# Fitting a minibinder to the helical face of LarE

Let's begin with the surface our binder covers. It belongs to LarE, a bacterial ATP-dependent sacrificial sulfur transferase, and consists of helices and adjoining loops where aromatic and aliphatic side chains lie among charged ones. The 91-residue minibinder meets it mainly through its second and third helices.

Here is the target: MHLAHLAEKQSKLEQILREMGTVLVAYSGGVDSALLAAVAHDVLGAGAAAATATSESLLDDDFQEAERLAQRIGVRFLSLRTEELSDPRYARNDINRCYFCKSELFTKLEAVRIEHGFNVVIDGFNHDDRADHRPGHQAARELGVRSPLAEAALTKAEIRELSRERGLPTWDKPSAPCLSSRIPYGSAVTGAKLQQIGKGELVLRRLGFRDLRVRHHGEVARLEIPSDEFPRVIEHREEIVRSLKDAGFLYVSLDLAGLRSGSLNDVLKLTPVAVSTAS

And here is the starting binder: GSKVEEMIEYVEKLYEKYKDNPSLQMKLIVLLVYAEHMRKAKEEGNEKAYQKEFKRFKRLSKVVKRMIKYYDEDGSEEVEEILKKLEELTR

Co-folded model of the target and the binder:
């Protein structure tokens, strides 16, 4: 039963892409953007390109992985540089930081679209993402970005299944939001903090932790790791502490709540913010 | 002075005013490109291309207005005039 609906949604996705003609994919190498890039390449060939932003908030390993995957897919790969830290509103790390970060990204993607003559910029926003209040998606829509996965009503689960059927290695890849999300609202986003976080997360990845976040609380690194991995954290505790101190933290803590989606949004729920409701 | 030439001249003025703000500079460059594409489309009699670029100009102009207003912590009259002019150009 589910398979017939999935084939119909894939056909709809392909039709949407054909109607676009030429596309520039906002490509992170994550599950959504990798599937979108692969399907766009299948449908449009040279009419599709994948663009990945490099910035202080992106790990070098993630960039290299995205590049290798684009090569495996065969889609044209472009890299571009974003400079979120040059925007004073992003550096203040207030509730609007995601909007400003995405605004810069999509403005630079629009410049690439114009330079190379693509018809439209597309992103991996999916059907499930519509339920979230994401300021970054507002920035994308304002810059004319289309979201074919959402337009075809594809859910995250369906995207993972289509990815698995294609043999894409991303099909079970955990979500990895940008490193600036590891800094609490009200604490400035700086290159030094991003470097500390990146070094800490790299060490934990090399120890075999796939799902992880190193949250920056000034002198304290707060580790968010799935609770079923806690025994391995304790097993490696001396190396973890040493490495995070070498990265510039004084204290290393383990969050007993474990790793869960939307912990940054939990701060928003506890700290009411006056929000313009103009519609 | 056509409307498109007025758009180009005004965006160039804003580009110079905000030259110390890289995020606004990039958006103003893209607005200028849209307006130049509108000028070319008008010269070629391509109304479809003109309207497509005008829609893009209008959308990005809203982003620019929001950013300019957001940076204007004191609510200056100069910023209010900028917002009004951008609104007029996109009607």
């Amino acid at each position: 039963m589910h398979l017939a609906h999935l084939a119909e949604k894939q056909s709809k996705l392909e039709q949407i892409l054909r109607e676009m003609g030429t596309v520039l994919v906002a490509y992170s190498g994550g599950v959504d953007s990798a599937l979108l890039a692969a399907v766009a390449h299948d449908v449009l060939g040279a009419g599709a390109a994948a663009a990945t932003a490099t910035s202080e908030s992106l790990l070098d390993d993630d960039f290299q992985e995205a590049e290798r995957l684009a090569q495996r897919i065969g889609v044209r790969f472009l890299s571009l540089r974003t400079e979120e830290l040059s925007d004073p509103r992003y550096a203040r790390n207030d509730i609007n930081r995601c909007y400003f970060c995405k605004s810069e990204l999509f403005t630079k993607l629009e410049a690439v679209r114009i330079e190379h003559g693509f018809n439209v910029v597309i992103d991996g926003f999916n059907h499930d993402d519509r339920a979230d209040h994401r300021p970054g998606h507002q920035a994308a829509r304002e810059l004319g970005v289309r979201s074919p996965l959402a337009e075809a009503a594809l859910t995250k689960a369906e995207i993972r299944e289509l990815s698995r059927e294609r043999g894409l290695p991303t099909w079970d890849k955990p979500s990895a939001p940008c490193l600036s999300s590891r800094i609490p609202y009200g604490s400035a986003v700086t290159g030094a903090k991003l470097q500390q976080i990146g070094k800490g997360e790299l060490v934990l990845r090399r120890l075999g932790f796939r799902d992880l976040r190193v949250r920056h609380h000034g002198e304290v690194a707060r580790l968010e790791i799935p609770s079923d991995e806690f025994p391995r954290v304790i097993e490696h505790r001396e190396e973890i502490v040493r490495s995070l101190k070498d990265a510039g933290f004084l204290y290393v803590s383990l969050d007993l709540a474990g790793l869960r989606s939307g912990s940054l949004n939990d701060v928003l729920k506890l700290t009411p913010v006056a929000v313009s409701t103009a519609s | 002075g056509s409307k498109v030439e007025e758009m180009i001249e005004y965006v160039e003025k804003l580009y110079e005013k905000y030259k110390d703000n890289p995020s606004l500079q990039m958006k103003l460059i893209v607005l200028l490109v849209y307006a130049e594409h509108m000028r070319k489309a008008k010269e070629e009699g391509n109304e479809k291309a003109y309207q497509k670029e005008f829609k893009r100009f209008k959308r990005l102009s809203k982003v620019v207005k929001r950013m300019i207003k957001y940076y204007d912590e004191d609510g200056s009259e100069e910023v209010e005039e900028i917002l009004k002019k951008l609104e007029e150009l996109t009607r």

All the structures and binding effects we'll discuss are computed, and none is measured in a laboratory. Each variant is built from and compared with the best design so far, which we'll call the reference.

## Along the binder's third helix

We start with R59H, in helix 3, which is predicted to bind worse than the starting design. The arginine rests against target E142, whereas histidine only grazes it. A shorter, mostly neutral side chain probably suits this acidic neighbour less well.

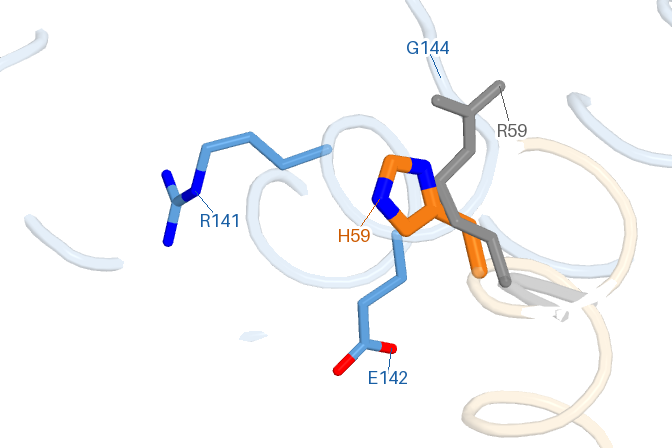
R59H beside target R141, E142 and G144, with the old side chain gray, the new one orange and target residues blue. Throughout, dashed lines are the polar contacts of just the one model drawn; only those that persist from model to model count as bonds in the text.

Combine M26W, K27Q, R59Y and L60E, and the design is predicted to bind far worse. In the reference, M26 lies against target T107 and K108, K27 hydrogen-bonds to target S103 and T107, and L60 covers target L143. The variant has no reliable modelled placement. A charge beside that leucine could be costly, but we can't separate four replacements.

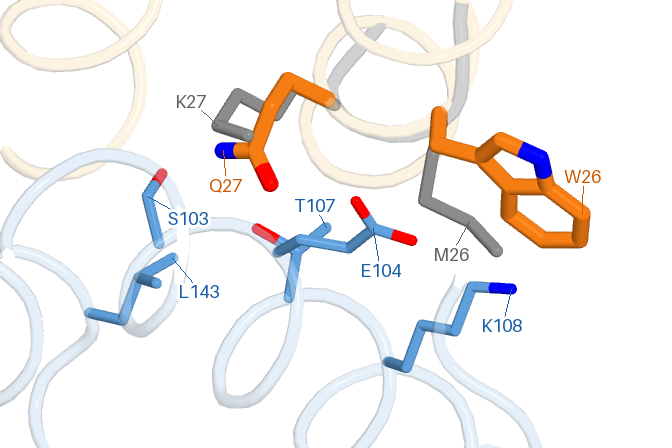
M26W and K27Q, overlaid on the reference pose near target S103, T107 and K108.

With K55Q and Y71I, the design is predicted to bind better, and it becomes our reference. Position 55 makes no lasting contact in either form. Isoleucine 71 gives up the tyrosine's hydrogen bond to target D87, but nestles against target R89 and Y90 and makes a backbone hydrogen bond with R89. Elsewhere, binder P22 and S23 engage target S86, while Y70 loses its bond to target R92. The contacts point to Y71I, though it isn't tested alone.

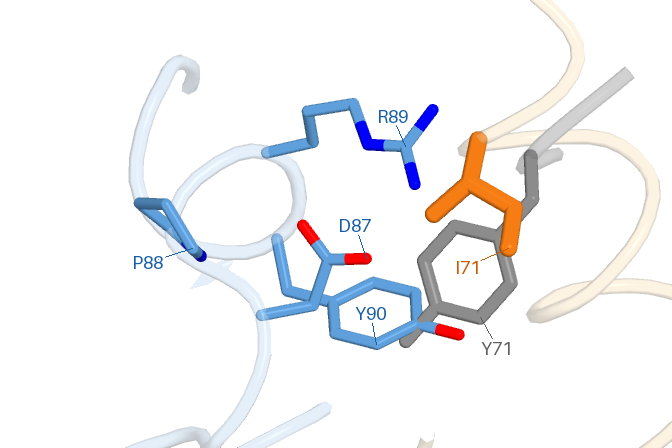
Y71I with target D87, P88, R89 and Y90.

The next variant carries N21H, P22I, R59E and R66D, and is predicted to bind far worse. R66 has a salt bridge to target E142 and a hydrogen bond to target Y99, and aspartate keeps neither. The binder shifts, losing its bonds to target S86. Two new acids near E142 plausibly repel it, although the other replacements may contribute.

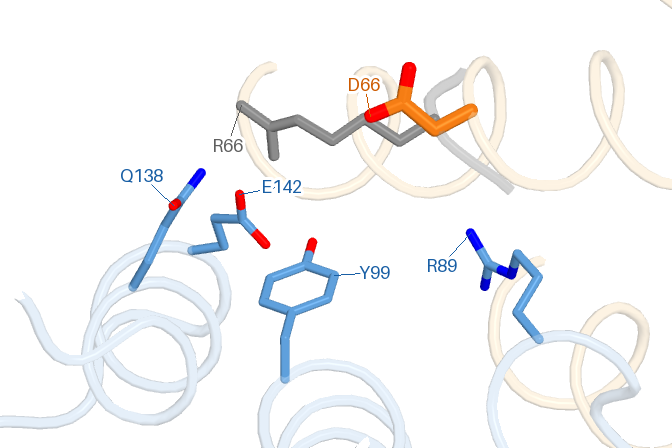
R66D with target R89, Y99, Q138 and E142.

R59K alone is predicted to bind about as well as the reference, which keeps its arginine. Lysine only brushes target R141 and E142. Histidine's contact is similarly light, so contacts don't explain why the two fare differently. Retaining the positive charge may be what counts.

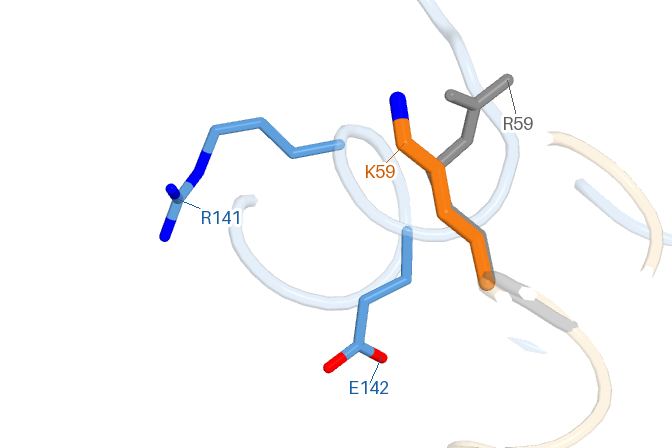
R59K near target R141 and E142, with the old binder overlaid on the new pose.

## The target's central helix and aromatic patch

Together, N21H, K27Y, R66N and I71D give a design predicted to bind far worse. They remove the charges that pair binder K27 with target E104 and binder R66 with target E142, and put an acid where isoleucine meets target Y90. No dependable complex emerges, so these are only candidate causes.

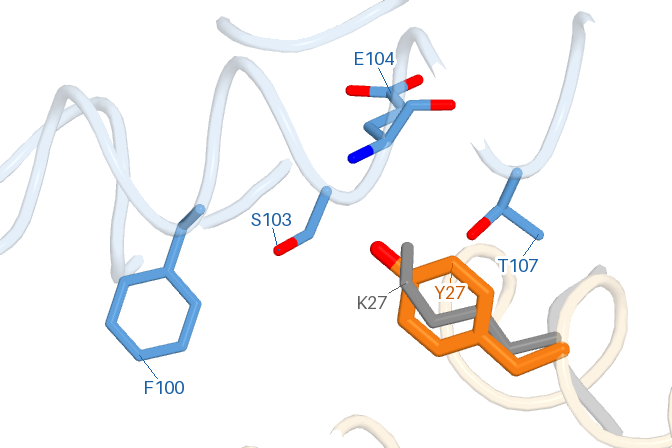
K27Y with target F100, S103, E104 and T107.

A variant with S23N, R56K, R66V and Y70G is also predicted to bind far worse. In the reference, the Y70 ring sits against target Y90, N96 and F100. Glycine has nothing to fill that space, and valine can't reproduce the salt bridge of R66. Both losses could matter, but the new arrangement is too uncertain to read.

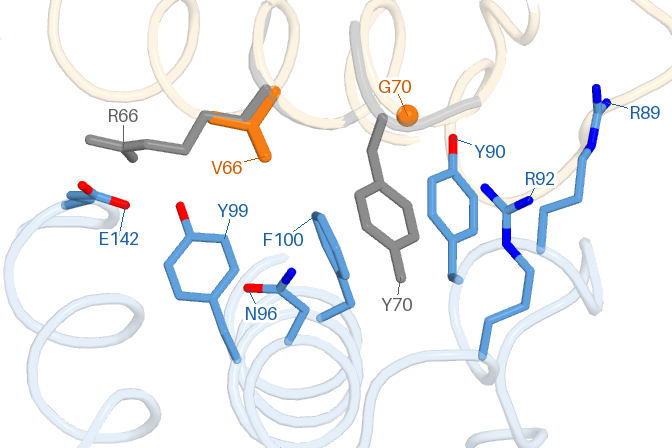
Y70G and R66V, overlaid on the reference pose near target Y90, Y99, F100 and E142.

Now take M26Q and V30H, both in helix 2: this design is predicted to bind much worse. M26 leans on target K108, and V30 sits just within reach of target T107, E110 and I114. We have no trustworthy new contacts, but both replacements add polarity to a face that may need to stay hydrophobic.

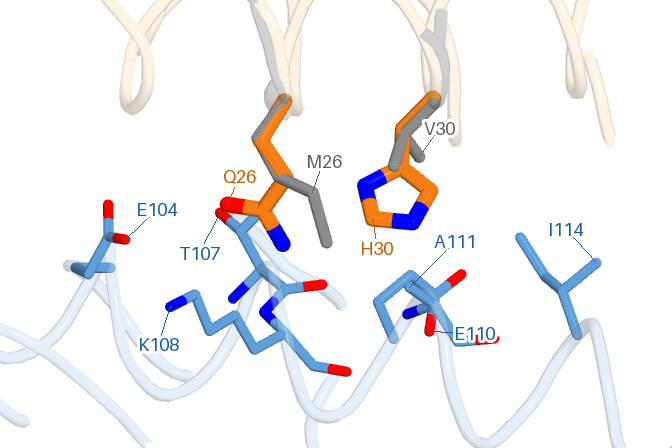
M26Q and V30H, overlaid on the reference pose near target T107, K108, E110 and I114.

The combination of K27L, V30R, R66Q and E73S is predicted to bind far worse. It removes the binder's salt-bridge partners for target E104, E142 and R92, and introduces a long, charged side chain at position 30. Lost charge pairing or crowding might explain why the model finds no convincing fit.

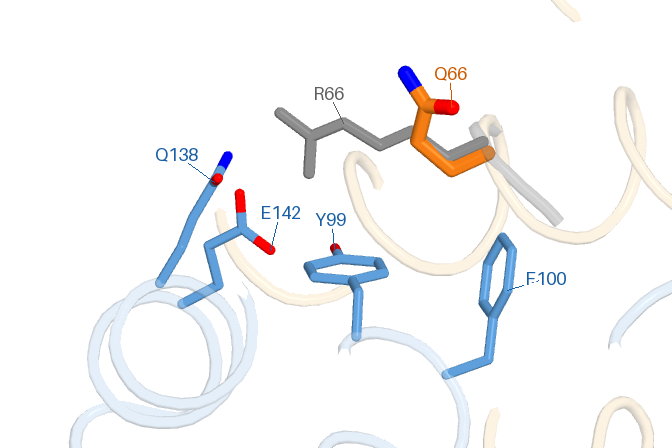
R66Q, overlaid on the reference pose near target Y99, F100 and E142.

With N21D and Y34N, the binder is predicted to bind much worse. Y34 lies along target E110 and hydrogen-bonds to it, while the shorter asparagine merely skims target I114. At the start of helix 2, binder residues 21 to 23 lose their hold on target S86. Either site could account for the drop.

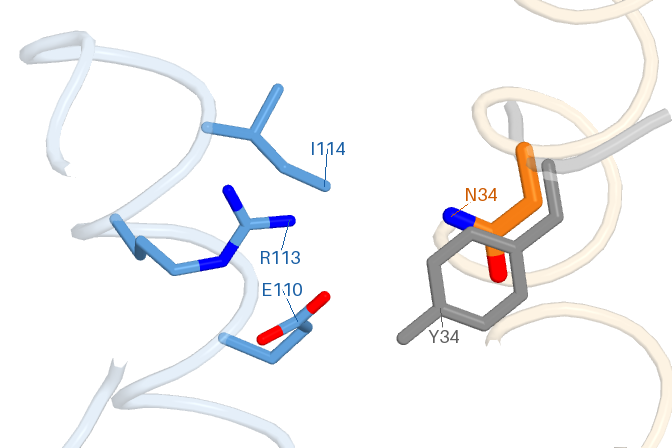
Y34N with target E110, R113 and I114.

Next come M26L, V33T, R66K and M67G, and this variant is predicted to bind better, so all four carry forward. L26 contacts target T107 as well as K108, and T33 keeps the valine's contact with target I114. K66 preserves the salt bridge to target E142, though not the hydrogen bond to Y99. G67 gives up the methionine's packing against target Y90 and F100, and binder P22 and S23 let go of target S86. With so much lost, the contacts don't readily explain the gain.

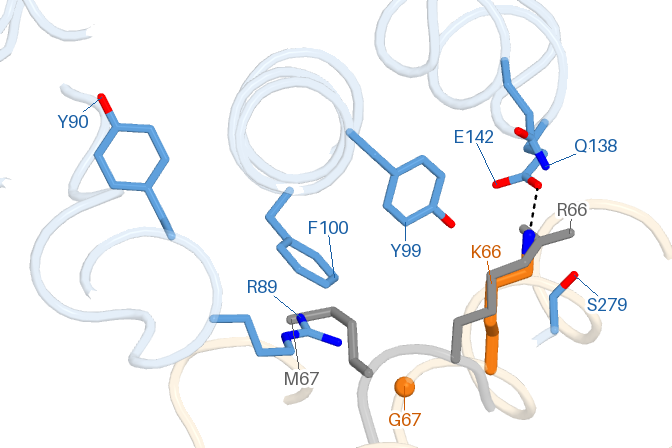
R66K and M67G with target Y90, Y99, F100 and E142.

## Around target T107 and its flanks

Add S23E, K27Y, R56Q and K66Y to that reference, and it is predicted to bind far worse. K27 has a hydrogen bond to target S103, R56 has one to the backbone of target N119, and K66 pairs with target E142. The variant can't be placed with confidence. Losing the charge at 66, or adding an acid near target D87, might be responsible.

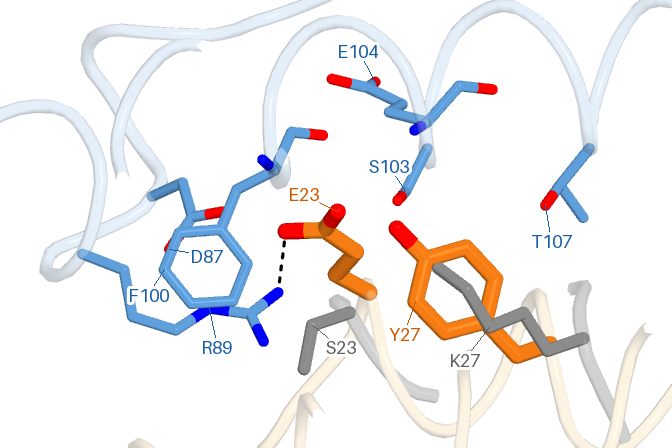
K27Y and S23E with target D87, S103, E104 and T107.

The single replacement K27F is predicted to bind better, and it joins the reference. The lysine's hydrogen bond to target S103 gives way to a ring lying across target S103, E104 and T107. Binder N21 and P22 gain contacts around target S86, D87 and Y90, while binder V63 and Y70 lose contact with target E142 and R89, respectively. Even polar residues offer carbon surfaces, and phenylalanine seems to use them. The similar tyrosine appears only alongside other replacements, so we can't tell whether its hydroxyl is a problem.

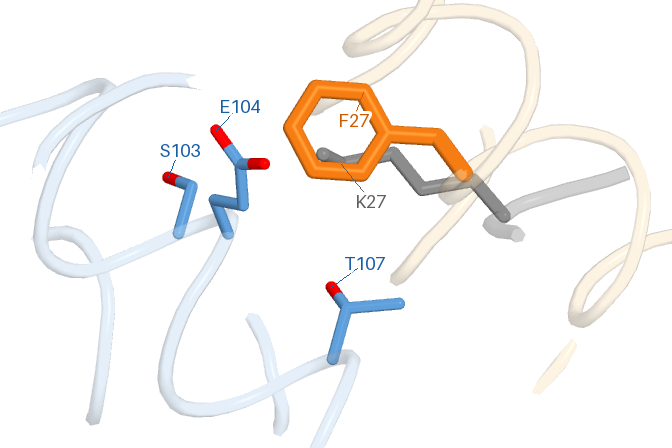
K27F with target S103, E104 and T107.

Pairing R56P with Y70K gives a design predicted to bind far worse. Proline loses the bond to the backbone of target N119 and may distort helix 3. K70 gains a salt bridge to target D94 and still meets F100, but lacks the tyrosine's packing against target Y90 and N96. The new charge pair apparently doesn't make up for the combined cost.

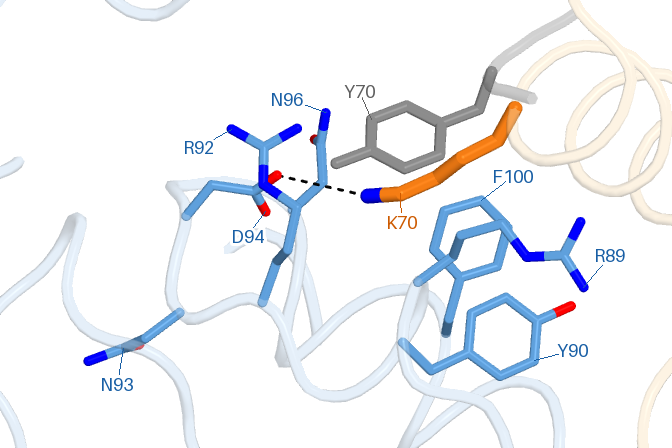
Y70K with target Y90, D94, N96 and F100.

The variant carrying F27A, Y34H, K52I and L60M is predicted to bind much worse. A27 scarcely reaches target T107, and I52 has no stable contact. H34 retains a hydrogen bond to target E110, and M60 adds target T107 and E110 to its contact with L143. Yet the binder shifts, and its N21 and P22 lose contacts. Removing the ring at 27 is a plausible cause, though it isn't isolated here.

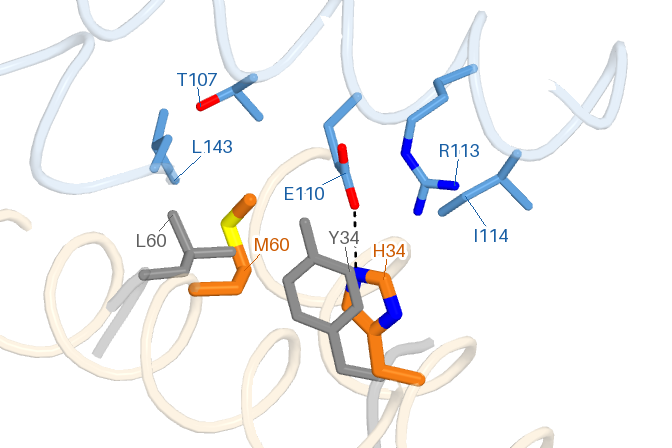
Y34H and L60M with target T107, E110, I114 and L143.

## The whole interface

Our best design carries M26L, K27F, V33T, K55Q, R66K, M67G and Y71I. It is predicted to bind far better than the start, with a confidently modelled interface.

Its sequence is: GSKVEEMIEYVEKLYEKYKDNPSLQLFLIVLLTYAEHMRKAKEEGNEKAYQKEFQRFKRLSKVVKKGIKYIDEDGSEEVEEILKKLEELTR

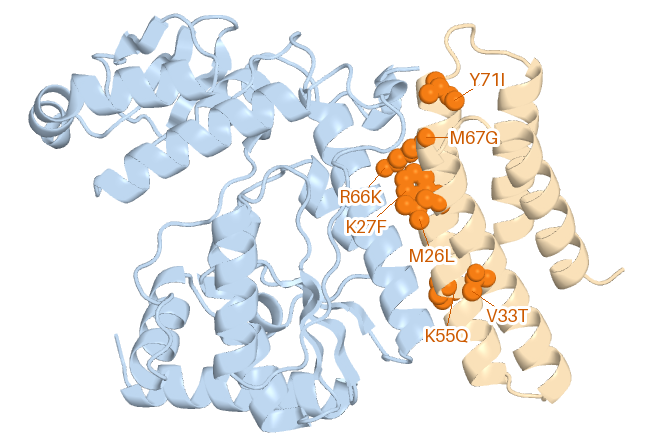
The final complex, with the target pale blue, the binder pale orange and side chains that differ from the start as orange spheres.

So what does LarE want from a binder? On helix 2, the predictions favor a hydrophobic face over target T107, formed by L26, F27 and V30, with phenylalanine the one gain shown by a single replacement. Binder Y34 supplies a hydrogen bond to target E110, and residues 21 to 23 meet the target loop around S86 and D87.

On helix 3, they favor positive side chains at 59 and 66 near target E142, aliphatic ones at 60 and 63 over target L143, and an aromatic ring at 70 against target Y90 and F100. Beside that ring, binder I71 covers target R89 and Y90, and binder E73 pairs with target R92.

The predictions argue against acids facing target E142 or L143, polar replacements at binder 26 and 30, proline within helix 3, and stripping the rings from 27, 34 or 70. Those cautions come from replacements made in groups, so each remains an inference about its position.